The target is the CDI system lipoprotein BcpO from Burkholderiaceae.

Target sequence (residues unprefixed): MRNRLKQRCVVLALFALLAACQNVPPNAPPMPPPKPEMQPVLPNTFWVMGYWRWSGTQWTWIPGHLAPKP

Starting antibody Fv (H: heavy, L: light, each numbered sequentially): VH: QVQLQQSGAELVRPGASVTLSCKASGYTYTGAVIHWVKQTPVHGLEWIGTILLYYGITAYNQKFKGKAILTAGKSSSTAYMELRSLTSEDSAVYYCTGPYGTFEYWGQGTLVTVSA VL: DVVMTQTPLSLPVSLGDQASISCRSSQSLLHSNGNTYLHWYLQKPGQSPNLLIYKVSGRYSGVPDRFSGSGSGTDFTLKISRVEAEDLGVYFCSQQVGVHITFGGGTKLEIK

All structures and binding outcomes here are computed predictions, untested by experiment.

## Variant 1

What happens with H:V33F in CDR-H1 and H:T102L in CDR-H3?

Result: Predicted binding is weaker than for the starting design, which remains the current lead. H:V33 originally rests against L66 and H:T102 against M38. The larger side chains may crowd these sites, but the variant cannot be placed reliably.

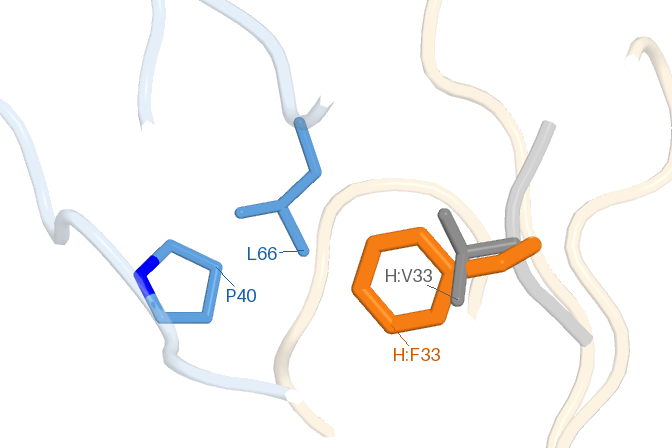
H:V33F near P40 and L66, with the old side chain gray, the new one orange and target residues blue. Each close-up shows one of several predicted models, with close polar atoms joined by dashes; the discussion ignores those that don't recur across predictions.

## Variant 2

How do H:L52M in CDR-H2 and H:G101H in CDR-H3 fare?

Result: The pair weakens predicted binding. In the current lead, H:L52 grazes L42, T45 and L66, while H:G101 grazes P40 and L66. No dependable structure emerges to explain the loss.

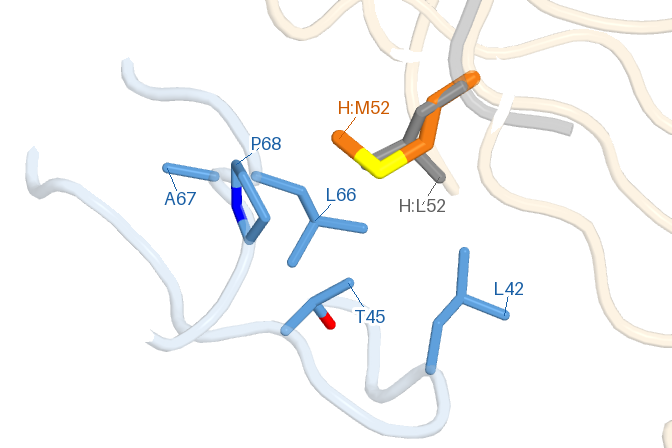
H:L52M near target L42, T45 and L66.

## Variant 3

What follows from H:P99D in CDR-H3 and L:K55H in CDR-L2?

Result: Predicted binding is stronger, and both substitutions are kept. H:D99 reaches P40, where proline had no consistent contact. L:H55 retains lysine's packing and backbone hydrogen bond with M38 but loses the bond to E37. The binder shifts, trading some packing on M38 and V41 for contacts with K35 and L66. A new backbone-to-backbone hydrogen bond between H:G101 and M38 may contribute to the gain.

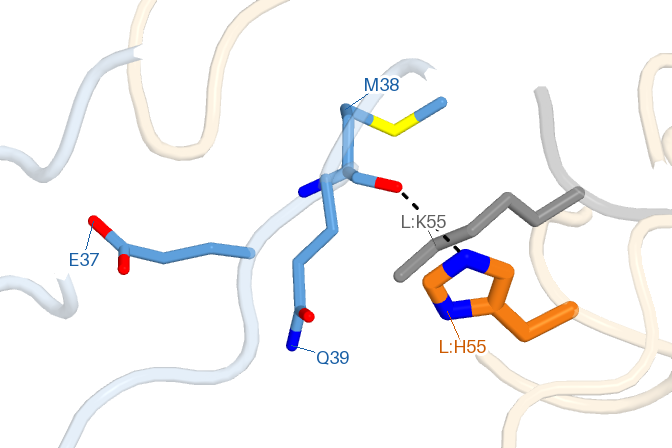
L:K55H beside target E37, M38 and Q39.

## Variant 4

Do H:F103H and H:E104Q in CDR-H3 change anything?

Result: They strengthen predicted binding and join the current lead. Both positions only brush M38 before and after, and the light chain loses some packing on Q39 and P36. The contacts do not explain the gain.

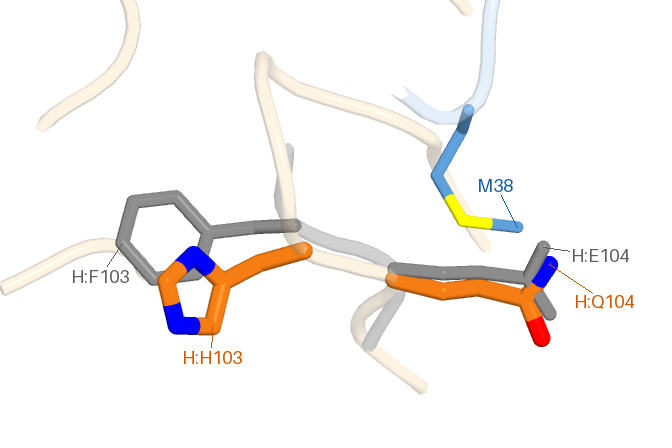
H:F103H and H:E104Q near target M38.

## Variant 5

What is the effect of H:Y55V in CDR-H2 with H:T102W?

Result: Predicted binding is weaker. Valine still meets P68, and tryptophan, like threonine, lies against K35 and E37. Elsewhere, L:Y37 regains packing on Q39, but L:N35 loses its hydrogen bond to that residue, possibly a poor trade.

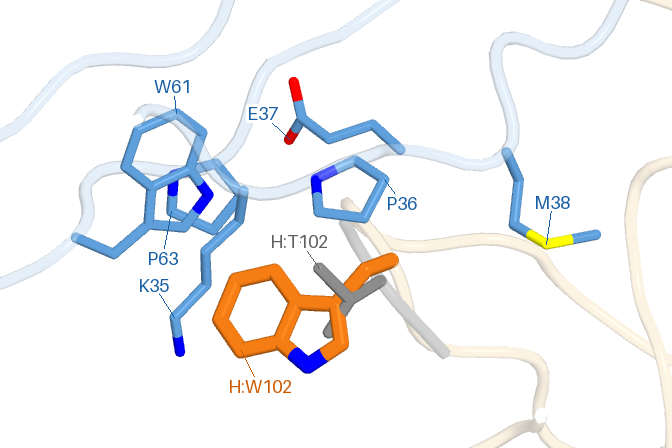
H:T102W near target K35, P36 and E37.

## Variant 6

How does the design respond to H:L52I, H:Q104M and, in CDR-L1, L:Y37W?

Result: Much weaker binding is predicted, with no trustworthy placement. In the current lead, H:L52 contacts L66, H:Q104 skims M38, and L:Y37 touches V41 while hydrogen-bonding to the Q39 backbone. Tryptophan lacks tyrosine's hydroxyl and might break that bond, though any of the substitutions could be responsible.

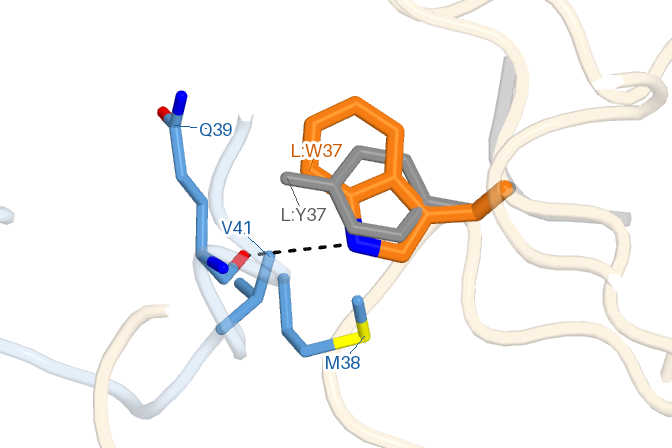
L:Y37W beside target M38, Q39 and V41.

## Variant 7

What about H:A32L in CDR-H1 and L:Y54P in the framework?

Result: This variant has stronger predicted binding and becomes the current lead. Neither residue at H:32 makes a lasting target contact, and proline gives up most of tyrosine's packing on M38. H:Q104 now meets M38 and H:I57 meets T45, while H:V33 leaves L66, so the benefit may be indirect.

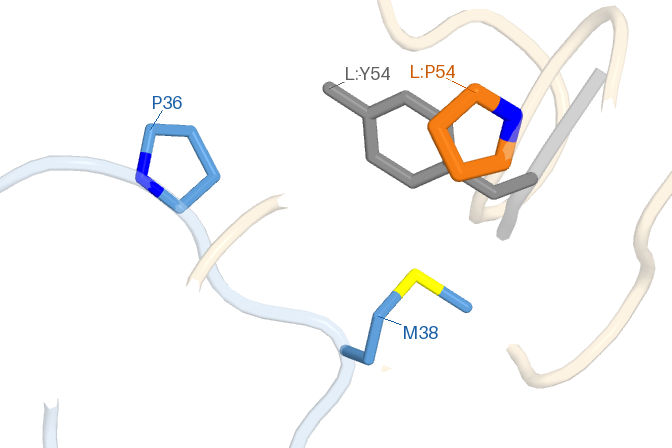
L:Y54P near target P36 and M38.

## Variant 8

Where do H:T58F in CDR-H2, H:D99M and H:T102Y take the design?

Result: Predicted binding weakens. H:F58 loses a faint contact with P43, H:M99 keeps M38 and P40, and H:Y102 leaves K35 to span P36 through M38. Losing the L:N35 hydrogen bond to Q39 and the H:Q104 contact with M38 may outweigh the added packing.

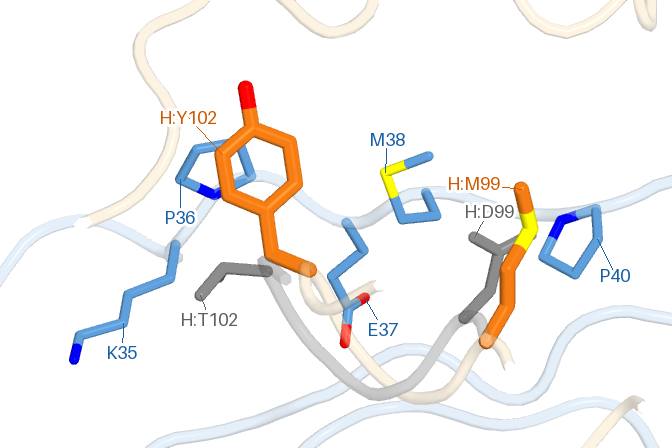
H:T102Y and H:D99M along target K35 through M38 and P40.

## Variant 9

How do H:Y55N, H:G101N and H:T102S perform together?

Result: The combination gives weaker predicted binding. H:N101 keeps the backbone bond with M38, adds a hydrogen bond to W61 and touches P63. However, H:N55 largely releases P68, H:S102 exchanges K35 and E37 for P36, and packing on T45 and M38 is lost elsewhere.

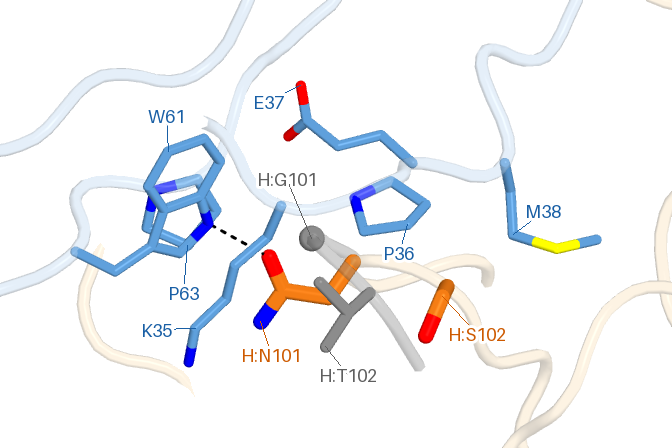
H:G101N and H:T102S near target P36, M38, W61 and P63.

## Variant 10

What if H:Y55N and H:T102S come with L:V99T in CDR-L3?

Result: Predicted binding is stronger, and all three carry forward. The small, polar H:S102 hydrogen-bonds to the P36 backbone, and L:T99 keeps P43 while leaving L42. H:N55 only grazes P68, but neighbouring H:Y54 gains a bond to the L66 backbone and H:L52 picks up L42. Comparison with variant 9 suggests that L:V99T helps, H:G101N hurts, or both.

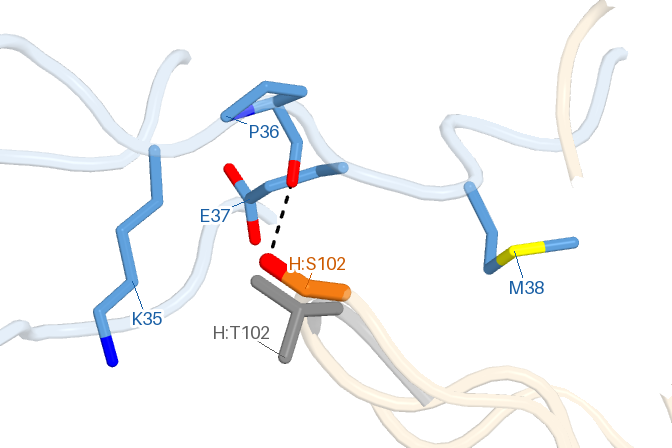
H:T102S beside target K35 through M38.

## Variant 11

What do H:D99T and H:S102N do?

Result: They make predicted binding much weaker. Threonine preserves packing on M38 and P40, but asparagine, longer than serine, lies against E37 without bonding to the P36 backbone. H:Y29 also leaves I62 and P63, and H:L52 leaves L42, suggesting a disturbance beyond CDR-H3.

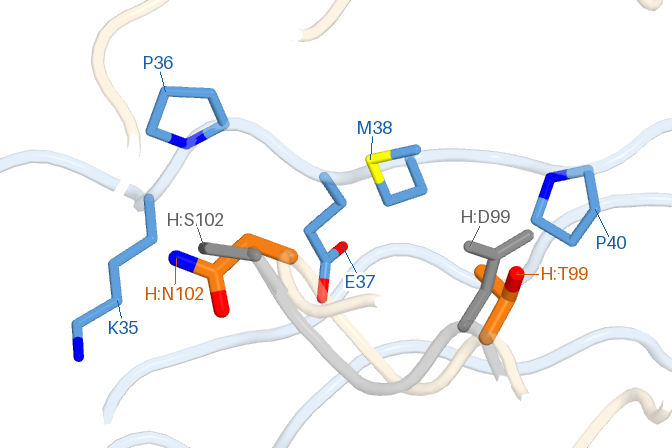
H:S102N and H:D99T near target P36, E37, M38 and P40.

## Variant 12

How does H:I57V in CDR-H2 combine with H:G101N?

Result: Binding is predicted to be far weaker. The shorter valine loses P68 and only brushes P43. H:N101 again reaches W61 and P63, while H:Y29 loses I62 and P63. Both variants carrying H:N101 do worse, so its extra contacts may come at a cost.

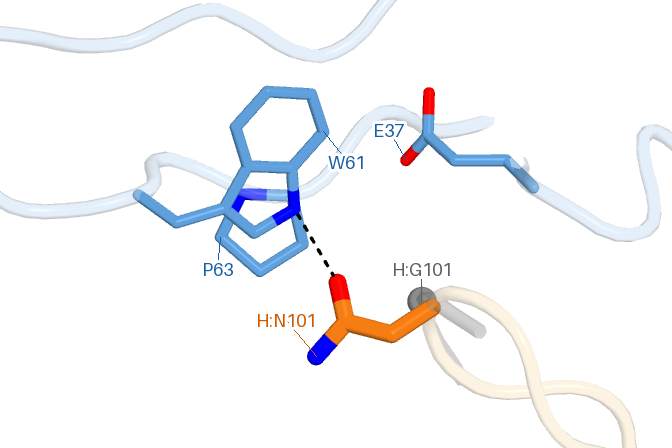
H:G101N near target E37, W61 and P63.

## Variant 13

What comes of H:Y54H in CDR-H2 and L:G98Q in CDR-L3?

Result: Predicted binding is essentially unchanged, and the current lead stays. Histidine loses the hydrogen bond to the L66 backbone, and glutamine, like glycine, hardly reaches V41. A new bond from L:T99 to the V41 backbone may compensate.

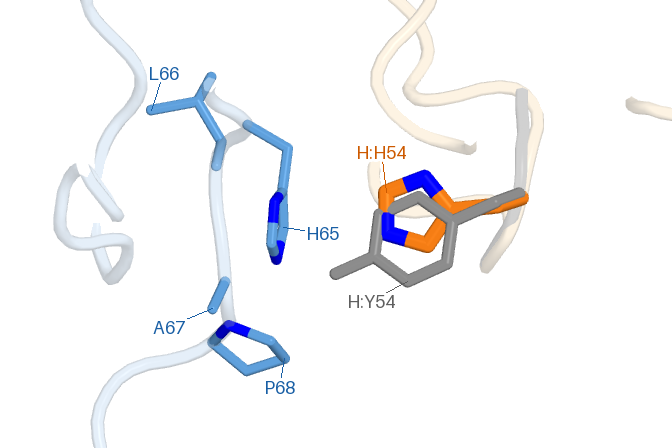
H:Y54H beside target H65 through P68.

## Variant 14

How do H:D99K and H:Y100K in CDR-H3 compare with the current lead?

Result: Their predicted binding is much weaker. H:K99 still contacts M38 and P40, but H:K100 loses the aromatic ring's packing on P63. H:Y29 and H:L52 also lose contacts, while the light chain gains hydrogen bonds to Q39. Adjacent positive charges may suit this largely nonpolar patch poorly.

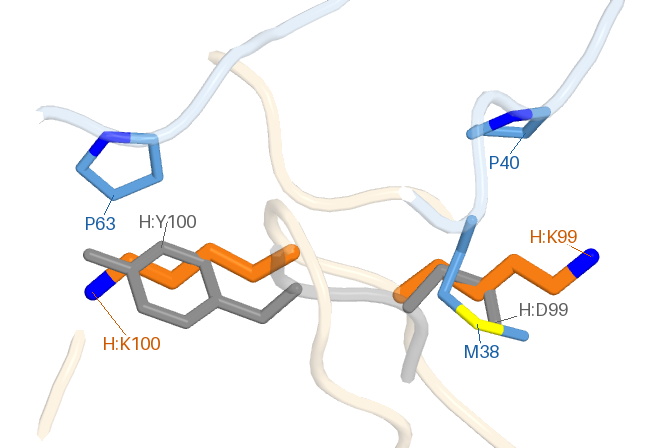
H:D99K and H:Y100K near target M38, P40 and P63.

## Variant 15

What happens with H:I57W and H:Y100F?

Result: Weaker binding is predicted. Phenylalanine keeps the P63 contact, while tryptophan settles on L42 and P43 instead of P68. New contacts form with G64, L66 and P68, but H:Y29 loses I62 and P63 and H:V33 loses P40, perhaps reflecting a less favorable seating.

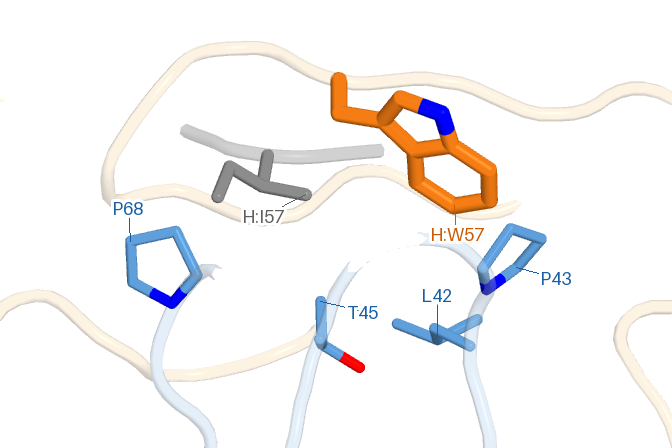
H:I57W near target L42, P43, T45 and P68.

## Variant 16

How do H:Y100W and L:Y37S fare?

Result: Predicted binding is weaker. Tryptophan maintains packing on P63, but serine loses tyrosine's contacts with Q39 and V41, including the backbone hydrogen bond, probably because it is too short. L:Q96 picks up V41, while H:Y29 and H:L52 lose packing.

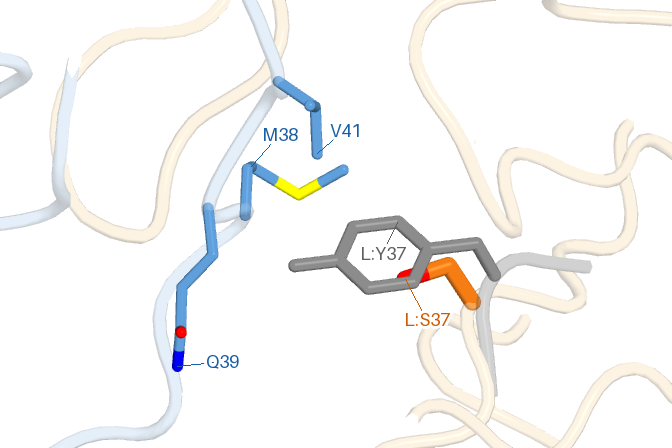
L:Y37S beside target M38, Q39 and V41.

## Variant 17

What is the effect of H:G31N in CDR-H1 with H:D99I and H:G101S?

Result: Predicted binding weakens sharply. H:N31 only skims H65, and H:I99 retains M38 and P40. H:S101 touches P63 but loses the backbone bond with M38, and CDR-H2 contacts with L42 and L66 disappear. Those losses plausibly matter, though no single substitution is isolated.

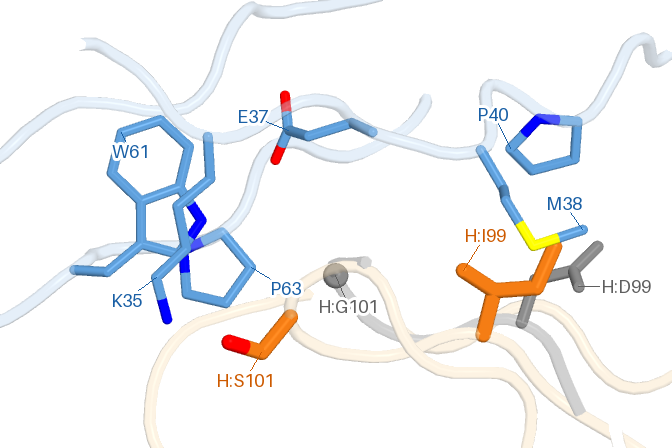
H:G101S and H:D99I near target M38, P40 and P63.

## Variant 18

What follows from H:N55A, L:T99V and, in CDR-L1, L:H39R?

Result: The three give weaker predicted binding. Alanine contacts P68, valine keeps P43, and arginine adds a hydrogen bond to the M38 backbone while preserving histidine's packing. The cost may lie elsewhere, as H:Y29 leaves I62 and P63 and H:L52 leaves L42.

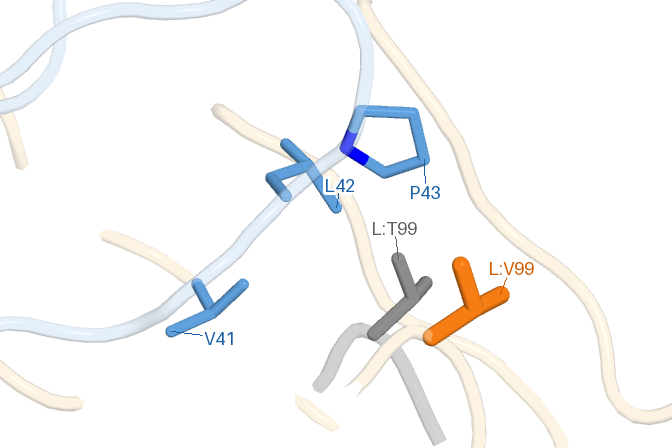
L:T99V beside target V41, L42 and P43.

## The final design

Variant 10 is the best overall, with much stronger predicted binding than the start and a confidently modelled interface. It carries H:A32L, H:Y55N, H:P99D, H:T102S, H:F103H, H:E104Q, L:Y54P, L:K55H and L:V99T.

Final sequence: VH: QVQLQQSGAELVRPGASVTLSCKASGYTYTGLVIHWVKQTPVHGLEWIGTILLYNGITAYNQKFKGKAILTAGKSSSTAYMELRSLTSEDSAVYYCTGDYGSHQYWGQGTLVTVSA VL: DVVMTQTPLSLPVSLGDQASISCRSSQSLLHSNGNTYLHWYLQKPGQSPNLLIPHVSGRYSGVPDRFSGSGSGTDFTLKISRVEAEDLGVYFCSQQVGTHITFGGGTKLEIK

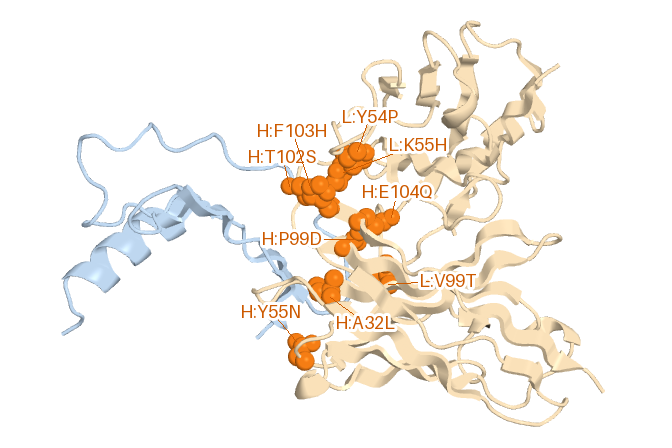
The final complex, with the target pale blue, the binder pale orange and substituted side chains as orange spheres.

## What BcpO wants from a binder

Because substitutions come in groups, individual preferences are inferences. The predictions favor hydrogen bonds to the target's loop backbone from P36 to Q39, supplied by a small, polar H:S102, a glycine at H:101, and L:H55 and L:Y37. L:N35 also bonds to Q39. Around M38 sit L:H39, L:L51, L:P54 and H:D99, and every variant replacing that aspartate does worse despite keeping its packing.

Elsewhere, the predictions favor aromatic H:Y29 on I62 and P63, aromatic H:Y100 on P63, and medium-sized aliphatic residues in CDR-H2: H:L52 on L42 and L66, and H:I57 on P68. Small residues, H:T50, H:A59 and L:T99, cover the L42 and P43 patch.

They argue against bulk at H:102, side chains at H:101, paired lysines at H:99 and H:100, and replacing L:Y37 or H:I57. A new local contact is rarely favored when established contacts elsewhere are lost with it.